Engineer: The surface this nanobody covers is mostly helical, a hydrophobic patch next to polar and acidic side chains, on a ribbon-helix-helix domain-containing protein from Alphaproteobacteria.

The target is: MTTPYHPPVKHSVRIDGHRTSISLEPVFWDLLRHAAARRGLAVNTLVASIDTERIGSETPPGLAGAIRIWLATHELAPRAQKGDGIASAALSKGGSDSP

The starting nanobody is: QVQLVETGGGLVQPGGSLRLSCTASGFTSILYWMNWVRQAPGKGLEWLSRISPFSLFIKYADSVKGRFTISRDNAKNTLYLQMNSLQPDDTAVYFCARQDVRYYGGDFSGFSWGQGTQVTVSS

This is the structural model for those sequences.
Amino acid sequence: MTTPYHPPVKHSVRIDGHRTSISLEPVFWDLLRHAAARRGLAVNTLVASIDTERIGSETPPGLAGAIRIWLATHELAPRAQKGDGIASAALSKGGSDSP
Amino acid sequence: QVQLVETGGGLVQPGGSLRLSCTASGFTSILYWMNWVRQAPGKGLEWLSRISPFSLFIKYADSVKGRFTISRDNAKNTLYLQMNSLQPDDTAVYFCARQDVRYYGGDFSGFSWGQGTQVTVSS
Repeated sequence: MTTPYHPPVKHSVRIDGHRTSISLEPVFWDLLRHAAARRGLAVNTLVASIDTERIGSETPPGLAGAIRIWLATHELAPRAQKGDGIASAALSKGGSDSP
Repeated sequence: QVQLVETGGGLVQPGGSLRLSCTASGFTSILYWMNWVRQAPGKGLEWLSRISPFSLFIKYADSVKGRFTISRDNAKNTLYLQMNSLQPDDTAVYFCARQDVRYYGGDFSGFSWGQGTQVTVSS
């Protein structure tokens, strides 16, 4: 059990016909690659989907922040085991102990 | 080419339930926000609900809150609308629609539409 501390690493990703630079820590690059593979998606397709989702949100974060948030909720939390469209009661319990 | 095909409409009694499905093809559906919209006889389009690519952001029109539930199954490229407590006012053609959020102007511009499915609520 070691925490993989590391500075962000910059990679270029093609989104909507343009290359976008994204800086993420290696552990998040690894999680992103695994999340895409589990879904049968190219990494750039998953990133483009997250980008589309964040842009339509009420207070859009930057893309790197959106990716980290997405990975935290879909790949790291126990409720992520239930899949994307069945986000669990744990998400509905965020910030309180009632549903 | 982009196709959206709605199914699951039909005749139902007041208080009844229906589940509509919309199957997408010709595009990668998880790149898009998806919507349900209806048109009652002789009326304009009424937006009902939308859902983000990963179902993190869901919104409903006040007229259907608490009765209708939008969901999506990205593995099947399918959008759903569960409709409960149906009333005669819900009689309409129901459309699913793809939305490109980057070109959304706050109206229906930028939507791509299915052909619709008829829902009739009558005793």

Numbering runs sequentially along each chain, with no antibody scheme. How do the two meet?

Analyst: All structures and binding effects here come from prediction, not from laboratory measurement. The binder's CDR1 lies along target A48, S49 and T52. In CDR2, F54 rests among target L46, I50 and W70, while S52 hydrogen-bonds to target E53. In CDR3, R102 forms a salt bridge with target D51. Each design is compared with the baseline, the best one so far, and mutations are always in the binder.

Engineer: What does L56T+S109A do?

Analyst: Predicted affinity increases, and this becomes the baseline. In CDR2, L56 leans against target E53 and H74, whereas threonine hydrogen-bonds to E53. Binder position 109 has no lasting contact either way. The new bond may help, but neither mutation is isolated.

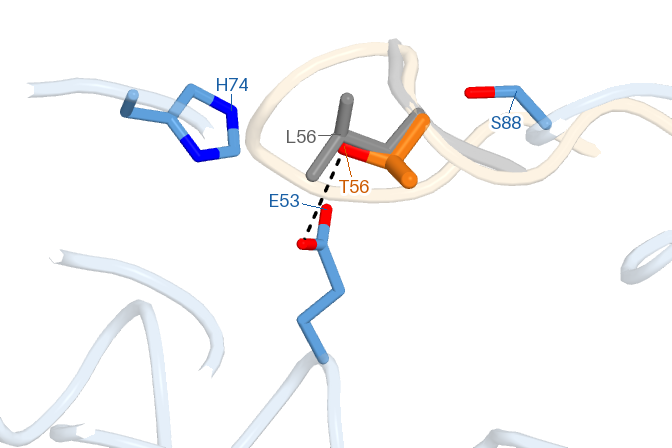
L56T near target E53 and H74, with the old side chain gray, the new one orange and target residues blue. Dashes in these pictures mark polar contacts in a single prediction; the text goes by what most predictions agree on, which may be fewer bonds.

Engineer: And S52R+F54R+R102K?

Analyst: The calculation strongly disfavors it and cannot place the binder reliably. The mutations alter the partners of target E53, the hydrophobic patch and D51 together. Burying a charged arginine in place of F54 is one plausible cost.

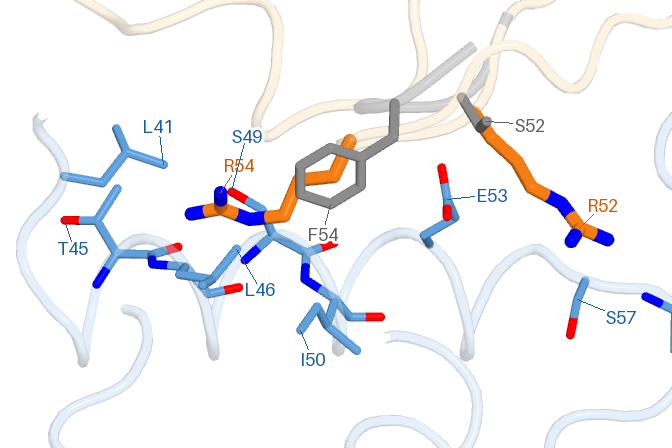
F54R and S52R beside target L46, I50 and E53.

Engineer: How does W33Y+S55G+T56L fare?

Analyst: It is predicted to bind far more weakly, with no dependable structure. Baseline W33 hydrogen-bonds to the backbone of target T52 and covers T52, E53 and G56. Binder S55 only grazes target E53, while T56 bonds to it. Several losses could contribute.

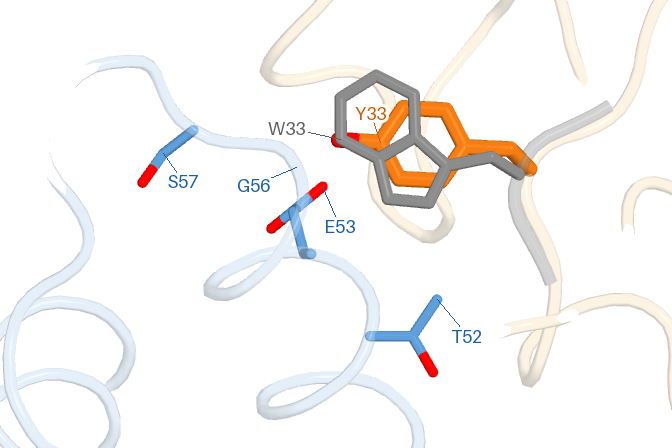
W33Y with target T52, E53 and G56.

Engineer: What about Y32K+F54Y+V101L?

Analyst: Predicted affinity decreases sharply. In the baseline, Y32 skims target T52, F54 occupies the hydrophobic patch, and V101 touches target T52 and I55. With all three loops changed and the binding geometry uncertain, no one mutation can be blamed.

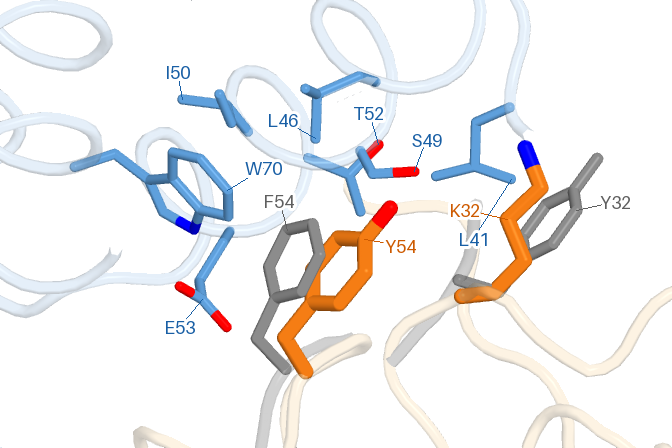
F54Y and Y32K near target L46, T52 and W70.

Engineer: What happens with W33F+T56L?

Analyst: The modelled interaction gets weaker. Phenylalanine still touches target T52 and G56, but it lacks tryptophan's ring NH and loses both the backbone bond and the E53 contact. Leucine meets target E53 without threonine's hydrogen bond. Either mutation could account for the decline.

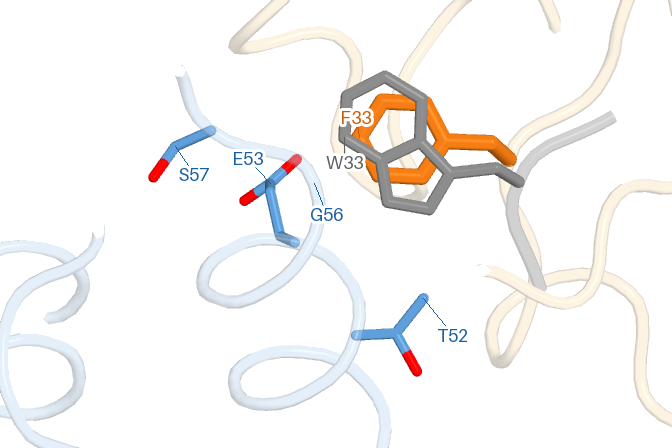
W33F against target T52, E53 and G56.

Engineer: And F54Y alone?

Analyst: It is expected to hurt greatly, and no reliable complex emerges. F54 nestles among target L46, S49, I50, E53 and W70. Tyrosine adds just a hydroxyl, suggesting that this largely nonpolar site lacks the room or a bonding partner for it.

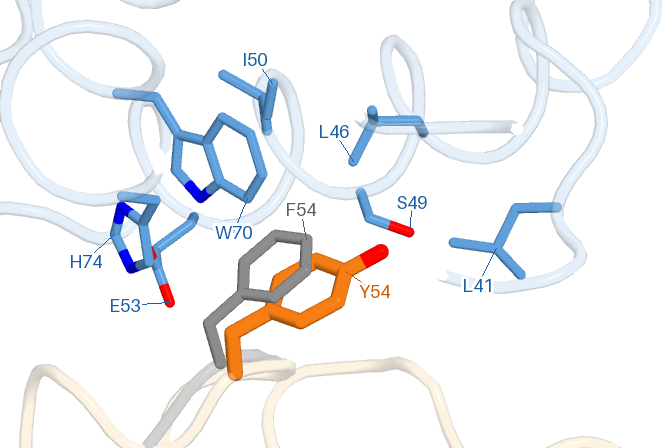
F54Y among target L46, I50 and W70.

Engineer: What does K59Q do in CDR2?

Analyst: Predicted affinity falls steeply. The binder shifts on the target, but neither lysine nor glutamine makes a persistent contact, so the contacts do not explain the loss.

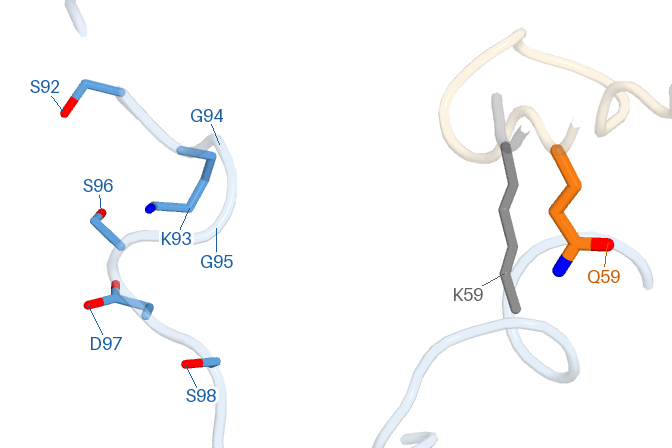
K59Q with the target stretch from S92 to S98.

Engineer: How about V101A in CDR3?

Analyst: Predicted affinity is essentially unchanged, and the baseline stays. Alanine gives up valine's contacts with target T52 and I55. As the binder moves, W33 leaves target G56, and R102 leaves target I55 but gains a salt bridge to D16, which may compensate.

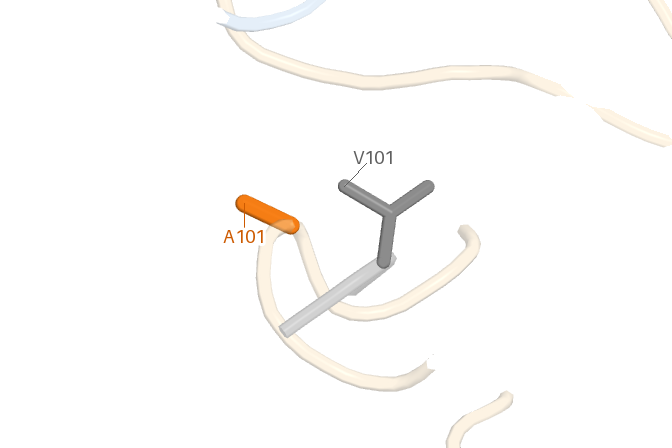
V101A, with no target residue near enough to draw.

Engineer: What comes of S52F?

Analyst: It is heavily disfavored by the calculation, which leaves the binder's placement unresolved. Serine sits against target E53 and hydrogen-bonds to it. Phenylalanine cannot make that bond and is probably too bulky for the space.

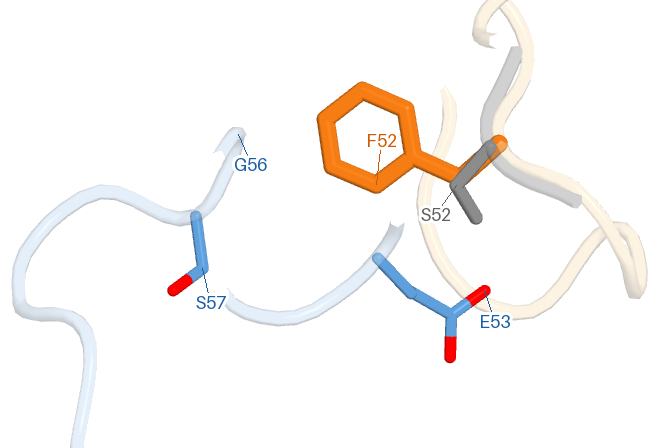
S52F beside target E53, G56 and S57.

Engineer: And Y32F+R50K+F54Y?

Analyst: This design is predicted to bind much more weakly, without a trustworthy arrangement. In the baseline, Y32 only brushes target T52, and R50 has no stable contact. F54Y, in the hydrophobic patch, is damaging alone and could be enough to explain this.

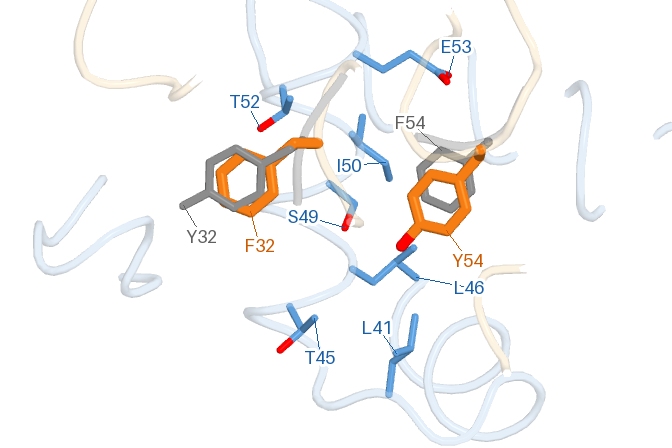
F54Y and Y32F near target L46, I50 and T52.

Engineer: What is the effect of T56K?

Analyst: The modelled interaction gets far weaker, and the docking becomes uncertain. Threonine hydrogen-bonds to target E53. Lysine might seem a natural partner for that acid, but its long, flexible chain may not put the charge anywhere useful.

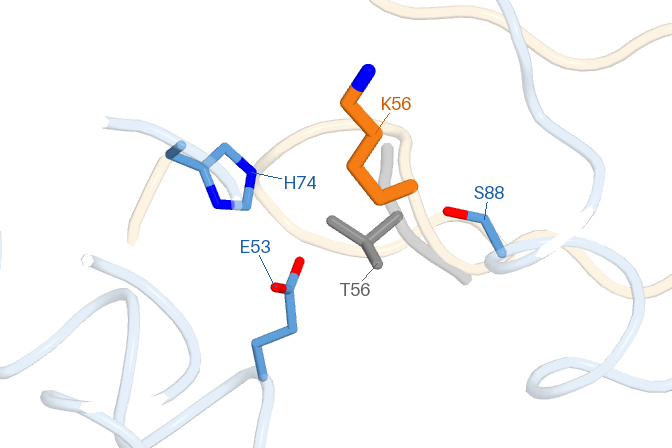
T56K near target E53 and H74.

Engineer: What about I58S+K59R+R102E?

Analyst: It is expected to hurt badly, and yields no credible binding geometry. Baseline I58 and K59 make no lasting contact, but R102 pairs with target D51, bonds to T52 and touches I55. Glutamate would likely repel D51, though its share is not isolated.

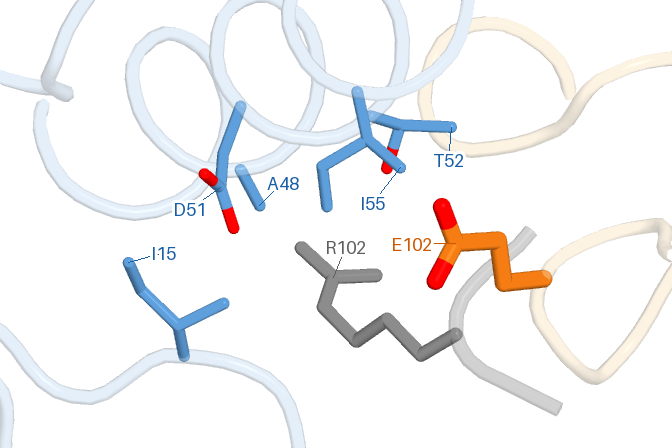
R102E with target D51, T52 and I55.

Engineer: How does T28L fare in CDR1?

Analyst: Predicted affinity increases greatly, making this the baseline. Threonine has no steady contact, while leucine just reaches target T45 and the binder shifts. So light a touch hardly explains so large a gain, and the repositioning may matter more.

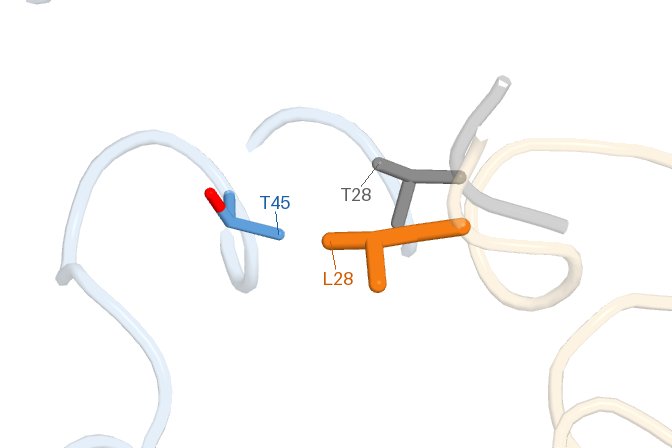
T28L beside target T45.

Engineer: And S29L+T56S+Y103R?

Analyst: It is predicted to bind more tightly, and all three mutations join the baseline. Binder positions 29 and 103 have no persistent contact before or after. Serine trades threonine's bond to target E53 for glancing contact with E53 and H74. The contacts leave the gain unexplained, but that bond appears dispensable here.

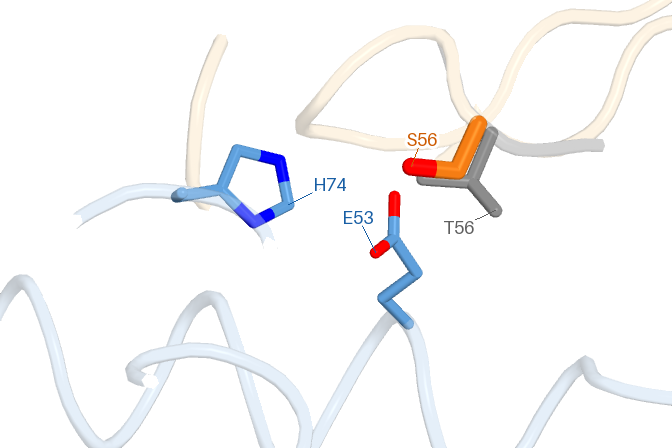
T56S near target E53 and H74.

Engineer: What does S52Y+F57Y do?

Analyst: The calculation disfavors it by a wide margin. Y57 keeps phenylalanine's contacts with target E53 and S57, but Y52 touches target G56 instead of bonding to E53. The binder shifts, and despite some new packing, R102 loses its salt bridge to target D51. Bulk at binder position 52 is the likelier cause.

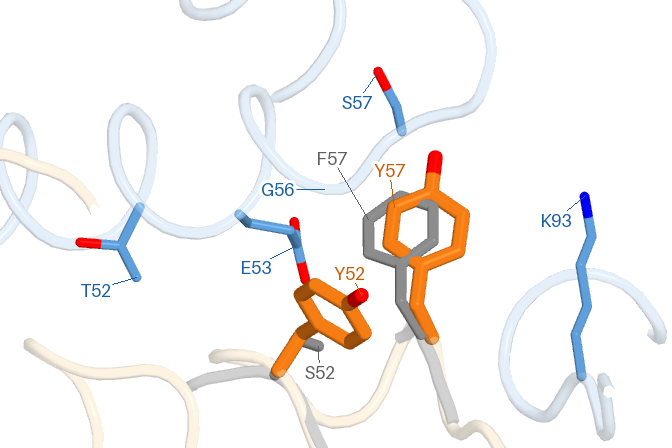
F57Y and S52Y with target E53, G56 and S57.

Engineer: How about I30H+F54S?

Analyst: Predicted affinity drops a long way. H30 keeps the backbone bond to target S49 and adds contact with L41 and T45. S54 hydrogen-bonds to target E53 but vacates the hydrophobic patch. New bonds from binder S56 and R103 apparently cannot make up for the missing ring.

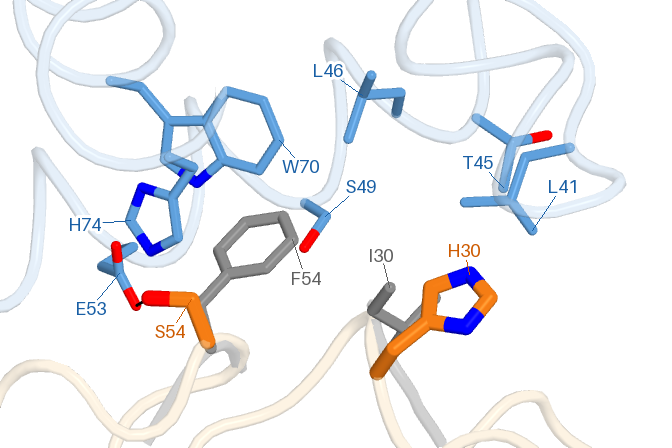
F54S and I30H among target L41, T45, E53 and W70.

Engineer: And S52R by itself?

Analyst: The modelled interaction becomes much weaker. Arginine bonds to the backbone of target E53 and G56, replacing serine's bond. Meanwhile W33 loses its packing against target T52 and E53, and F54 its backbone bond to E53. The larger residue seems to dislodge its neighbors.

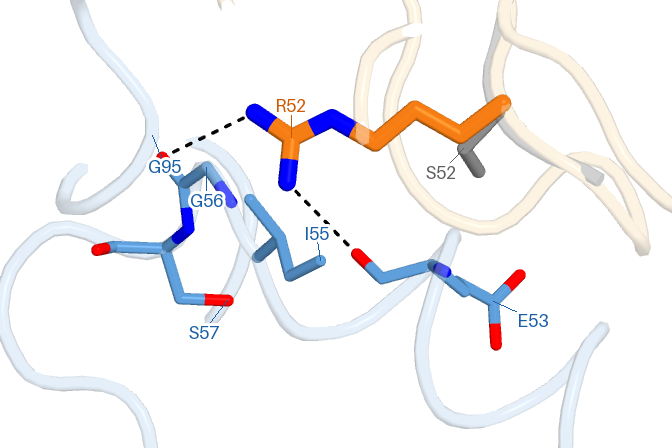
S52R beside target E53, G56 and S57.

Engineer: What happens with L31N+W33Y?

Analyst: It is expected to hurt severely. N31 keeps the backbone bond to target T52 but exchanges leucine's A48 contact for a bond to S49. Y33 loses tryptophan's bond to the target T52 backbone and its E53 contact, and the binder shifts. This resembles W33F, though neither mutation appears alone.

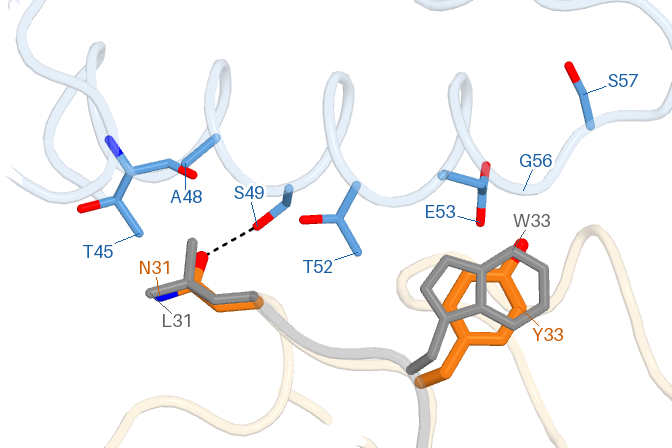
W33Y and L31N near target A48, S49, T52 and E53.

Engineer: What about I30N+F54L+S56H?

Analyst: It is predicted to bind far more weakly. N30 retains the backbone bond to target S49, and H56 gains bonds to target W70 and H74. L54 still touches target S49 and W70 but no longer reaches L46 or I50, suggesting that leucine underfills the patch.

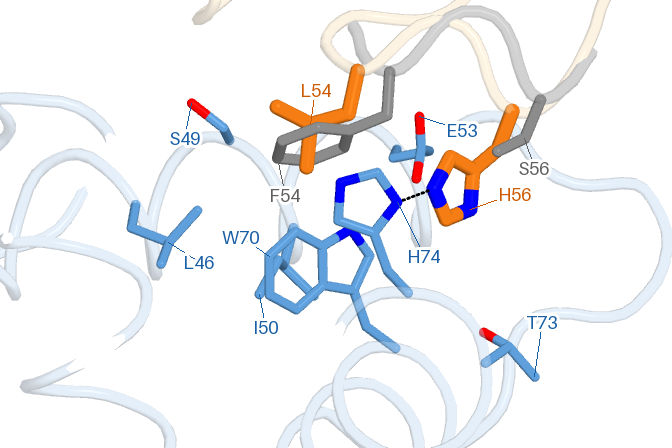
F54L and S56H among target L46, I50, W70 and H74.

Engineer: Which design is best overall?

Analyst: The one carrying T28L+S29L+L56S+Y103R+S109A relative to the start. Its predicted affinity is far higher, and its interface is modelled with confidence.

Its sequence is: QVQLVETGGGLVQPGGSLRLSCTASGFLLILYWMNWVRQAPGKGLEWLSRISPFSSFIKYADSVKGRFTISRDNAKNTLYLQMNSLQPDDTAVYFCARQDVRRYGGDFAGFSWGQGTQVTVSS

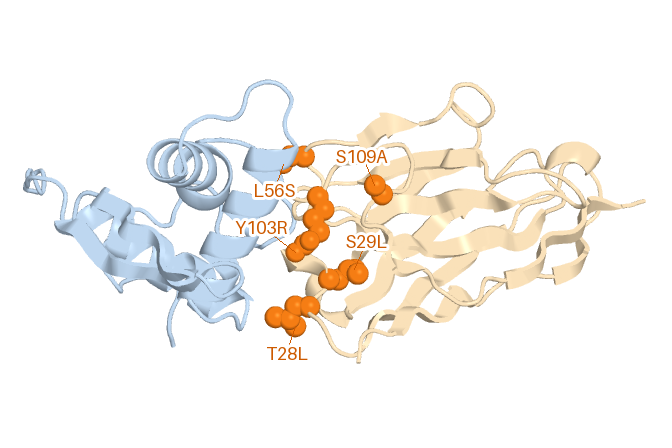
The whole final complex, with the target pale blue, the binder pale orange and side chains that differ from the start as orange spheres.

Engineer: So what does this target want from a binder?

Analyst: The predictions favor phenylalanine at binder position 54, filling the patch around target L46, I50 and W70, and a small serine at 52, bonded to target E53. On evidence from combined mutations only, they also favor tryptophan at 33, bonded to the target T52 backbone, and arginine at 102, paired with target D51.

Around that core, the calculation prefers leucine at binder position 28 and lysine over glutamine at 59, for reasons the contacts leave unclear. Serine or threonine suits 56, and 101 tolerates alanine. The predictions argue against bulk at 52, lysine at 56, and replacing F54, even with tyrosine. Extra hydrogen bonds elsewhere do not rescue the designs that disturb this core.